The target is an ArsR family transcriptional regulator from Bacillota.

Target sequence: MDIRELADVFKVLGDPTRLQILTLLNVRDCCVCELVPLFGISQPAVSKHLARLRTVRLVTETRRGQWVFYSINRERLKEVVAAIDPLPGLSGPLKELANRGPAPMCSAEPATGTPAAGTPTAVIKGEVR

Starting binder sequence: SDDDDEFIAFTDQAAEEARQNGYDDLEDLFDALDDGTITSTPSLTIILRYAGRSKSFLRKILS

A model of the two together, with the target as the first chain:
Amino acid sequence: MDIRELADVFKVLGDPTRLQILTLLNVRDCCVCELVPLFGISQPAVSKHLARLRTVRLVTETRRGQWVFYSINRERLKEVVAAIDPLPGLSGPLKELANRGPAPMCSAEPATGTPAAGTPTAVIKGEVR
Amino acid sequence: SDDDDEFIAFTDQAAEEARQNGYDDLEDLFDALDDGTITSTPSLTIILRYAGRSKSFLRKILS
């Protein structure tokens, strides 16, 4: 699993509703209709969350007659846990960050490097959000 | 469990910290991770903390 795949998983996990869905599916497999009453959102919104979880393969879909059940993909969860430790695309940056430590400002990075770069929300050099 | 609730609350806190560092939400932060455009120590710190906490959450589901 590379950093791109792992970042996709983090994007999907970065939502409290999707985390709650995972904890509920850990209790037992569910269809959408069982999940909807537990949240204050619409059935299409729950289905969208499940689609996001399925896209990164954290859940699987099984048809049983006219019903669609969702289950935790435990094999995928094992893959994700193994990939988190270590983070493959960040080994260099993480080692550099760890080596910096809480150093005094006078021993900081190259001369012009400041933590805030001088702007609170925008880059002066022509990138504005 | 209480550990699950803690990670859900931490996810909300991490999203707020991401906004304070110029990202719309955690998804935007992780897009920048994917693109290799993370340059600030606070943003890397958010990613590291989230990775550690998400690992614990997923391991608990597996247990």

Every structure and outcome here comes from computation, and none has been confirmed by experiment.

Leu26→Asn + Phe30→Leu + Thr45→Leu appears highly detrimental to predicted binding. In the starting design, Leu26 rests on the target's Gly14, Phe30 lies against its Phe10 and Lys11, and Thr45 grazes its Leu97. The variant has no reliable placement, so its contacts cannot be read. Losing nonpolar surface at two neighboring positions of binder helix 2 is a plausible cause.

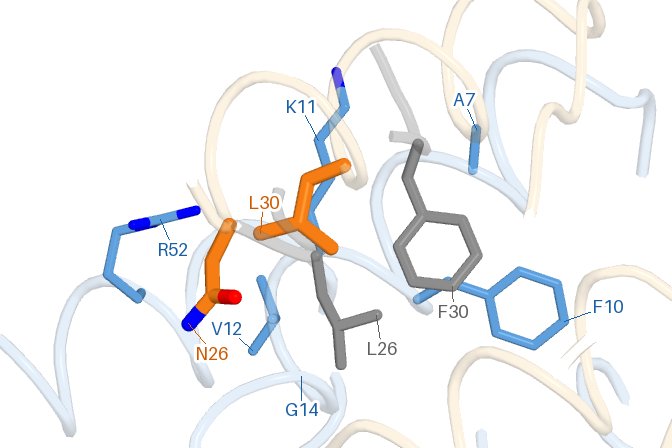
Phe30→Leu and Leu26→Asn near the target's Phe10, Lys11 and Gly14, with old side chains gray, new ones orange and target residues blue. Each close-up shows one of several predicted models, with close polar atoms joined by dashes; some don't hold up in repeat predictions, and the text doesn't count them.

When Asp12→Pro + Asp31→Tyr is introduced, the complex is predicted to be much weaker. Asp12 only brushes the target's Pro16, but Asp31 forms a salt bridge with its Lys11. Tyrosine cannot supply that charge, and proline tends to disrupt helices. Either could explain why no dependable pose emerges.

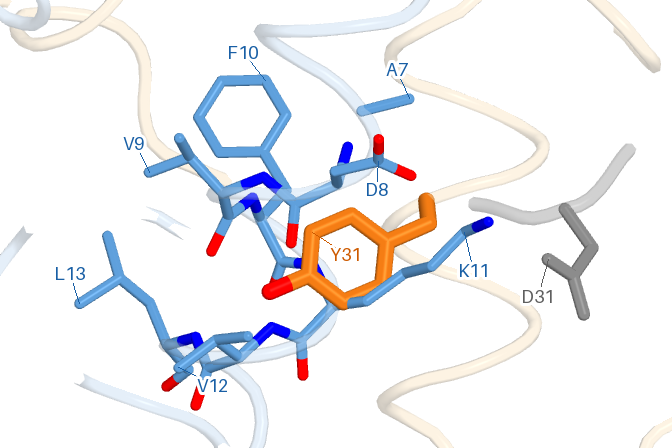
Asp31→Tyr beside the target's Asp8 and Lys11, overlaid on the earlier pose.

Modelled binding by the Leu44→Ile + Leu58→Trp variant trails far behind that of the working design, still the starting sequence. Leu44 skims the target's Leu97, while Leu58 nestles among its Leu77, Val80 and Val81. Tryptophan may be too bulky for that site, though the uncertain pose leaves this a guess.

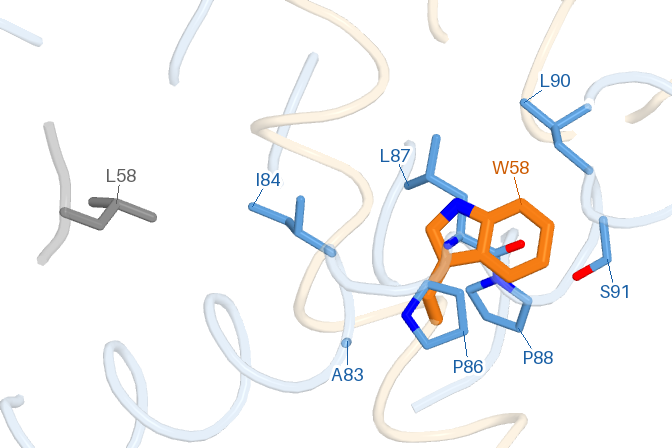
Leu58→Trp with the target's Ile84, Leu87 and Leu90, overlaid on the earlier pose.

With Asp12→Arg + Asp34→Ala + Leu48→Tyr, predicted binding moves sharply upward. Arg12 now packs against the target's Pro16. Ala34 still touches the target's Arg4, giving up a salt bridge there but also removing a negative charge close to the target's Asp8. Tyr48 makes less contact with the target's Leu94 than leucine did. Relieved repulsion and better packing in helix 1 may both help, but no edit can be credited alone. This becomes the working design.

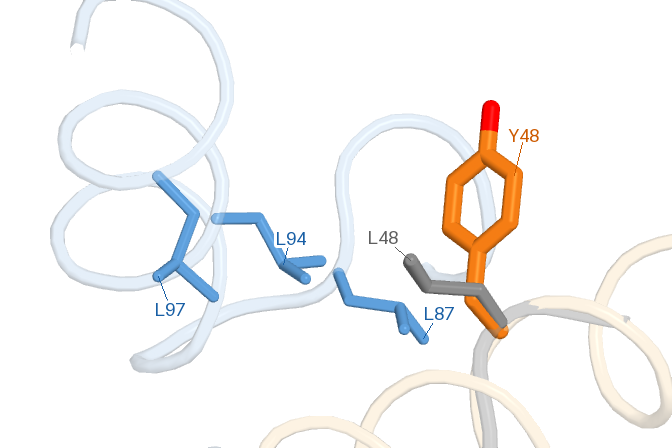
Leu48→Tyr near the target's Leu87, Leu94 and Leu97.

Tyr48→Ser + Phe57→His + Ile61→Leu appears detrimental to computed binding. Phe57 covers the target's Leu19, Leu22 and Thr23, whereas the more polar histidine finds no stable contact. Leu61 adds a backbone hydrogen bond with the target's Asn26 but leaves its Ile72, and Ser48 touches its Leu94. Uncovering the patch beneath Phe57 is the likeliest cost.

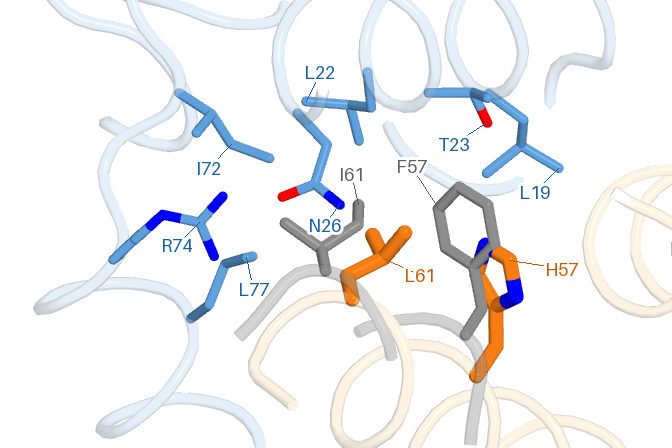
Ile61→Leu and Phe57→His near the target's Leu19, Leu22, Asn26 and Ile72.

When Asp4→Ser + Ile8→Leu + Tyr48→Asn is introduced, the modelled complex is weaker. Ser4 hardly reaches the target's Thr23, on which Asp4 rested. Leu8 keeps the target's Pro16 and Leu19 but loses its Gln20, and Asn48 settles on its Leu90. Binder Thr11 and Arg12 also shed contacts, suggesting that helix 1 sits less snugly.

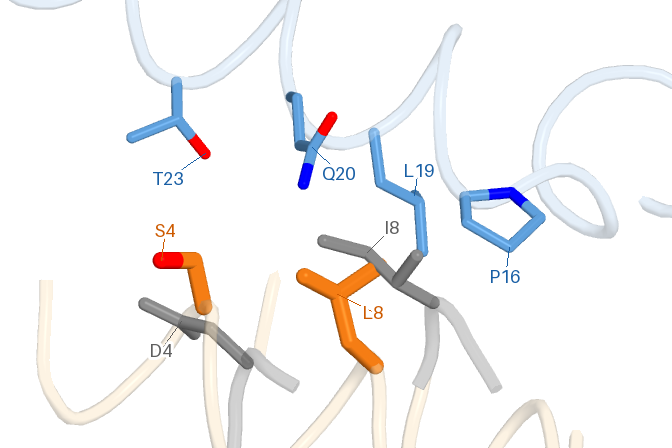
Ile8→Leu and Asp4→Ser facing the target's Pro16, Leu19, Gln20 and Thr23.

Predicted binding by the Tyr48→Phe + Tyr50→Phe variant surpasses that of the working design. Each edit removes a hydroxyl. Phe48 moves from the edge of the target's Leu94 onto its Lys95 and Ala98. Phe50 forgoes tyrosine's hydrogen bond to the backbone of the target's Leu13 and packs against its Phe10, Leu13 and Gly14. Closer nonpolar packing may outweigh the lost bond. Both edits join the working design.

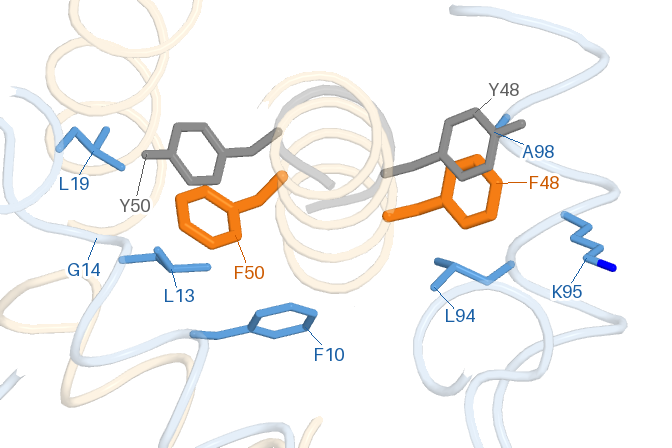
Tyr48→Phe and Tyr50→Phe with the target's Phe10, Leu13, Gly14, Lys95 and Ala98.

For Leu58→Ala + Arg59→Tyr, the direction of computed binding is downward. Alanine scarcely reaches the target's Leu77 and Val81 and loses its Val80, while Tyr59 touches that same Val81 as arginine did. Binder Ile61 also loses its backbone hydrogen bond to the target's Arg74. An underfilled hydrophobic site at position 58 probably contributes.

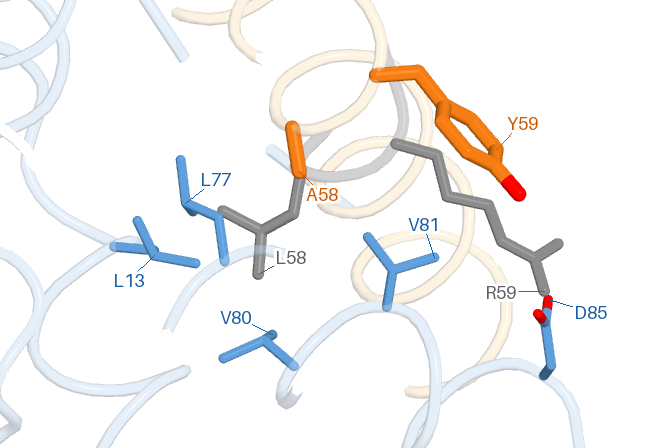
Leu58→Ala and Arg59→Tyr beside the target's Leu77, Val80 and Val81.

Gly36→Asn + Phe48→Leu + Phe57→Val appears very damaging to predicted binding. Binder position 36 stays clear of the target. Leu48 leaves the target's Lys95 and Ala98 and merely grazes its Leu87 and Leu90, while Val57 loses all of phenylalanine's contacts. Since valine and histidine both disengage, position 57 seems to need size as well as hydrophobicity.

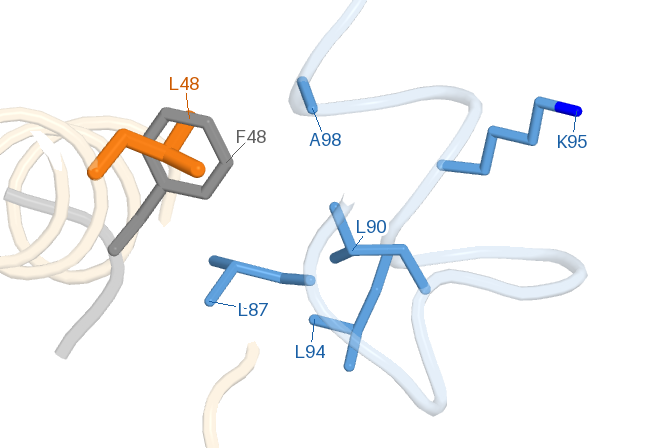
Phe48→Leu near the target's Leu87, Leu90, Lys95 and Ala98.

When Phe48→Tyr + Leu58→Ile is introduced, the predicted complex is about as tight, so the working design stands. Tyr48 returns to the target's Leu94, and isoleucine preserves leucine's packing on its Leu77, Val80 and Val81. Restoring this hydroxyl at little apparent cost hints that Phe50 supplied more of the earlier gain.

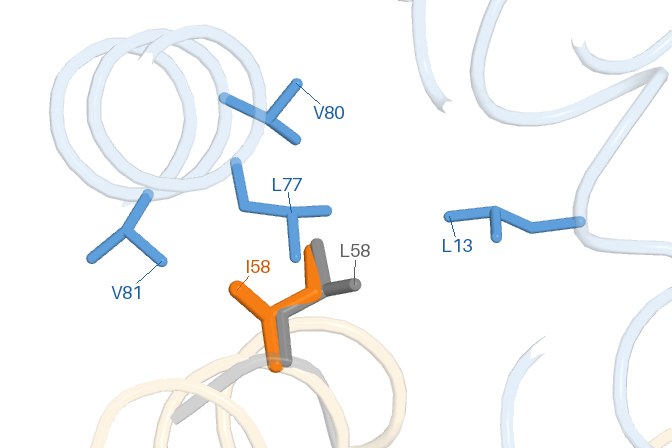
Leu58→Ile among the target's Leu77, Val80 and Val81.

Modelled binding by the Phe7→Met + Ala15→Ile + Glu27→Asp variant resembles that of the working design, which is retained. Methionine, flexible and nonpolar, takes over the contact with the target's Leu19. Ile15 gains only a glancing touch on its Gly14 and Pro16, and Asp27 keeps the salt bridge with its Arg52.

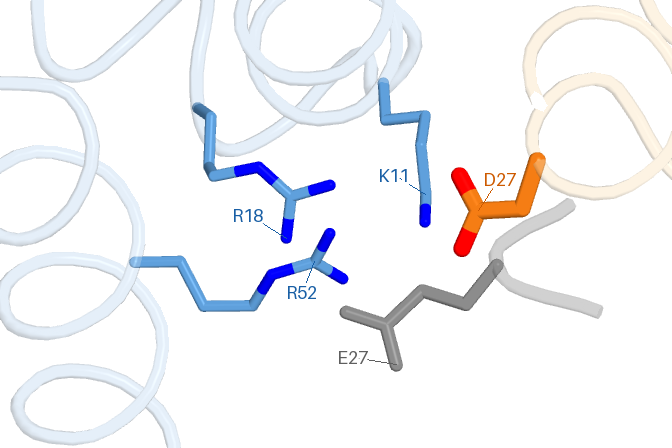
Glu27→Asp near the target's Lys11, Arg18 and Arg52.

Gln20→Arg + Ile46→Leu sends predicted binding in neither direction and is not kept. Neither binder position holds a contact with the target before or after, which probably explains the indifference.

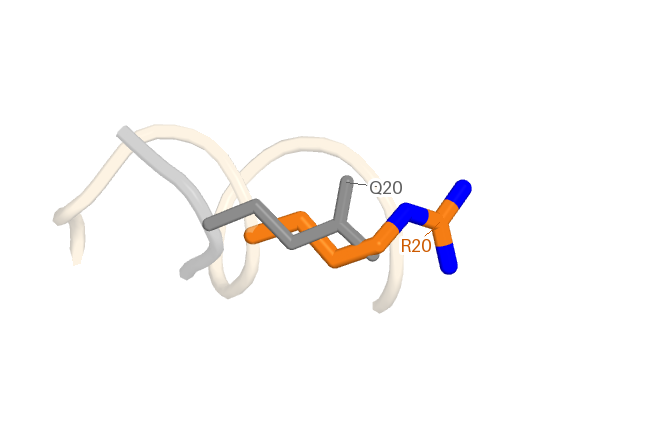
Gln20→Arg on the binder, with no target residue near enough to draw.

Phe7→Met + Glu27→Asp appears inconsequential for computed binding and is set aside. Met7 again rests on the target's Leu19. This time the shorter Asp27 touches the target's Lys11 but misses its Arg52, suggesting that this salt bridge is dispensable.

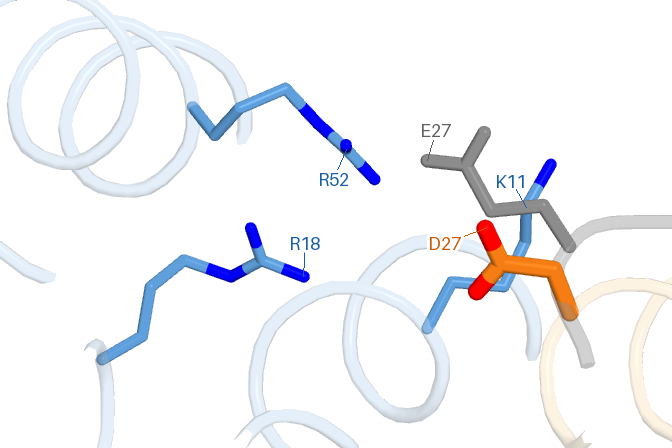
Glu27→Asp with the target's Lys11 and Arg52.

When Leu44→Trp + Phe50→Val + Ile61→Ser is introduced, the complex is expected to be far weaker. All three original residues make hydrophobic contacts: Leu44 with the target's Leu90 and Leu94, Phe50 around its Phe10, and Ile61 with its Ile72 and Leu77. Enlarging one and shrinking two may spoil the fit along helix 3, but the variant cannot be placed confidently enough to tell.

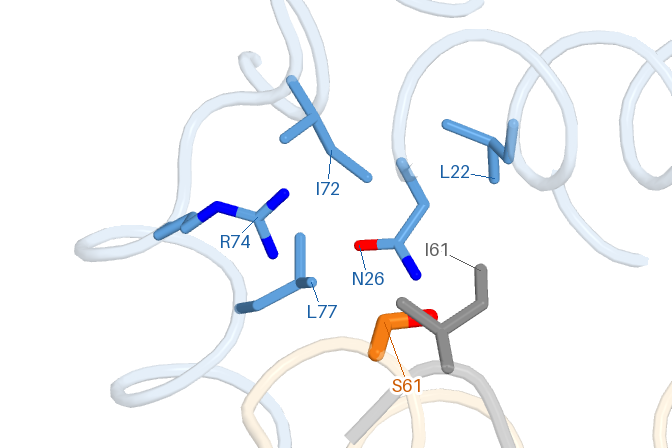
Ile61→Ser near the target's Asn26, Ile72, Arg74 and Leu77.

Predicted binding by the Asp4→Phe + Glu27→Asp variant roughly matches that of the working design, which stays. Phe4 lies on the target's Thr23 as aspartate did, so the ring finds no new partner. Asp27 again keeps the target's Lys11 without bridging to its Arg52.

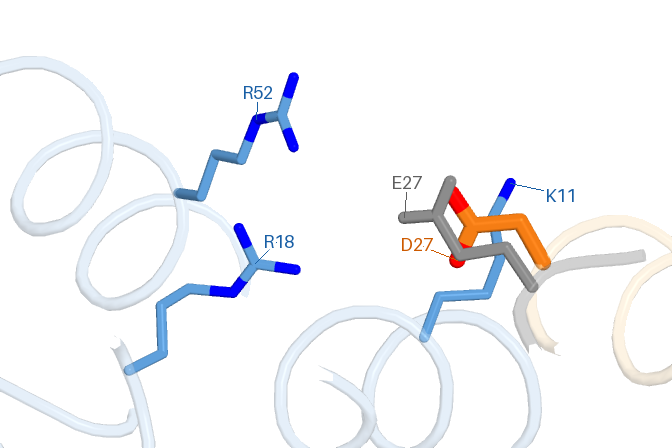
Glu27→Asp facing the target's Lys11, Arg18 and Arg52.

With Phe7→Met + Leu58→Ile, modelled binding holds level, and neither edit is adopted. Met7 retains the target's Leu19, and Ile58 its Leu77, Val80 and Val81. Both sites seem to accept a hydrophobic substitute of comparable size.

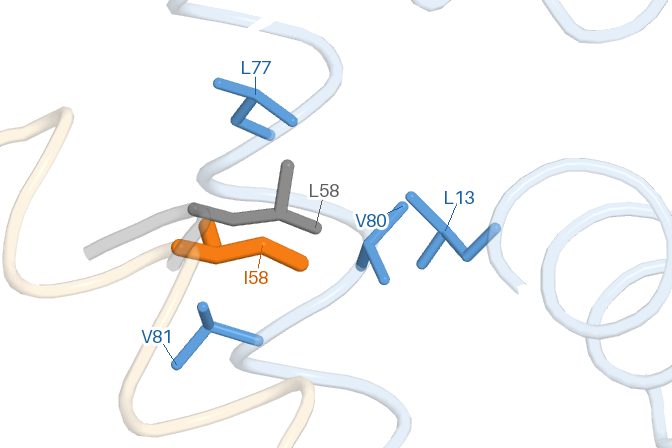
Leu58→Ile beside the target's Leu13, Leu77, Val80 and Val81.

Leu26→Asn + Leu33→Val + Ala51→Gln appears strongly detrimental to predicted binding. Asn26 trades packing on the target's Gly14 for a hydrogen bond to its backbone, and the shorter Val33 loses its Ile3. Gln51 brings a polar amide against the target's Phe10 and Leu87, where shedding water may be costly. Both designs containing Asn26 fare poorly, although neither isolates it.

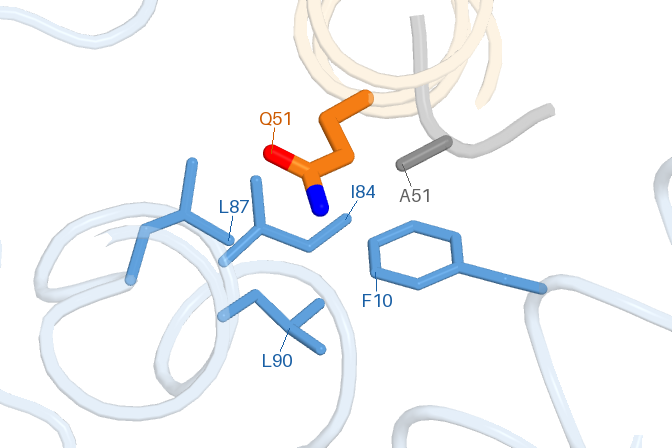
Ala51→Gln near the target's Phe10, Ile84, Leu87 and Leu90.

When Asp35→Ala + Leu58→Ile is introduced, the computed complex is essentially no different, and the working design remains. Ile58 keeps leucine's contacts, while Ala35 drops the salt bridge that Asp35 makes with the target's Arg4. That charge pair seems to add little.

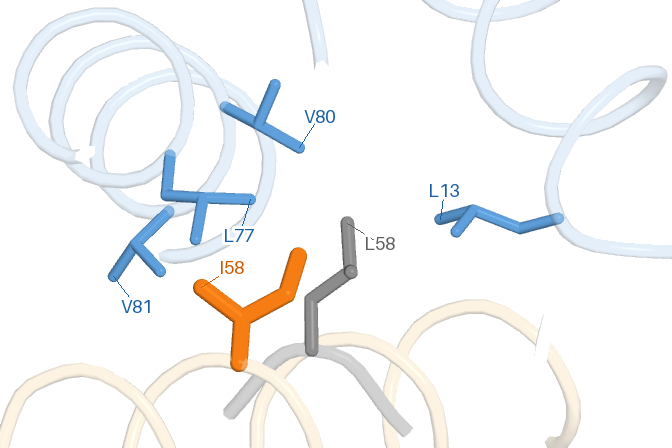
Leu58→Ile with the target's Leu77, Val80 and Val81.

Predicted binding by the Asp35→Ser + Thr39→Ser + Phe50→His variant falls far short of the working design's. Ser35 loses the bridge to the target's Arg4, and binder position 39 makes no lasting contact either way. His50 keeps the target's Phe10 but loses its Leu13 and Gly14. Because removing the bridge was tolerated with alanine, the smaller, more polar ring at position 50 is the main suspect.

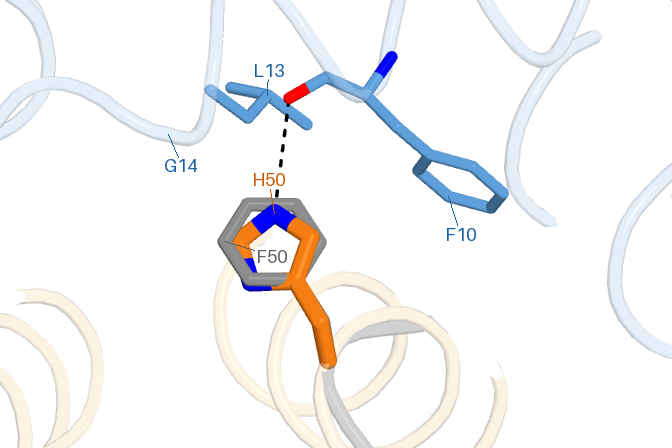
Phe50→His near the target's Phe10, Leu13 and Gly14, with the old binder overlaid on the new pose.

The best design overall carries Asp12→Arg + Asp34→Ala + Leu48→Phe + Tyr50→Phe. It has a confidently modelled interface and is predicted to bind far better than the starting design.

Final binder sequence: SDDDDEFIAFTRQAAEEARQNGYDDLEDLFDALADGTITSTPSLTIIFRFAGRSKSFLRKILS

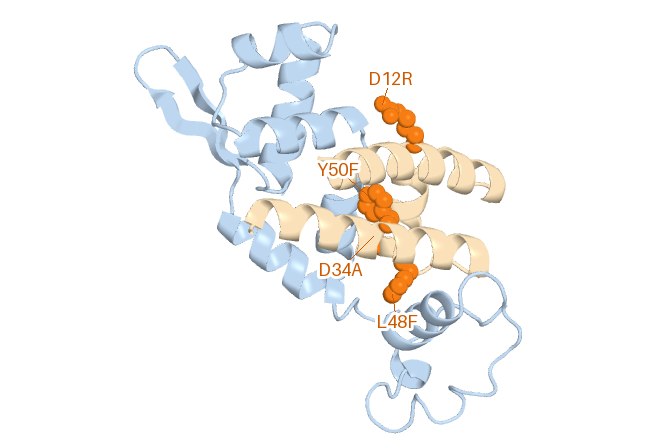
The whole final complex, with the target pale blue, the binder pale orange and the side chains changed from the start as orange spheres.

The predictions favor a largely hydrophobic interface anchored by binder helix 3. They prefer phenylalanine at position 50 against the target's Phe10, Leu13 and Gly14, and at position 57 over its Leu19, Leu22 and Thr23. Position 58 suits leucine or isoleucine among the target's Leu77, Val80 and Val81, with binder Ile61 alongside, and position 48 accepts phenylalanine or tyrosine.

In the other helices, the favored designs keep Ile8, Leu26, Phe30 and Leu33 as nonpolar contacts and Asp31 paired with the target's Lys11. They also place arginine at position 12 and alanine at position 34, beside the target's Pro16 and Arg4 respectively. Binder positions 7 and 27 tolerate conservative swaps, and the salt bridges from positions 27 and 35 look optional.

The predictions argue against small or polar replacements at binder positions 50 and 57, alanine or tryptophan at 58, polar side chains at 26 and 51, and a negative charge near the target's Asp8. Because the edits were made in groups, each of these preferences remains an inference.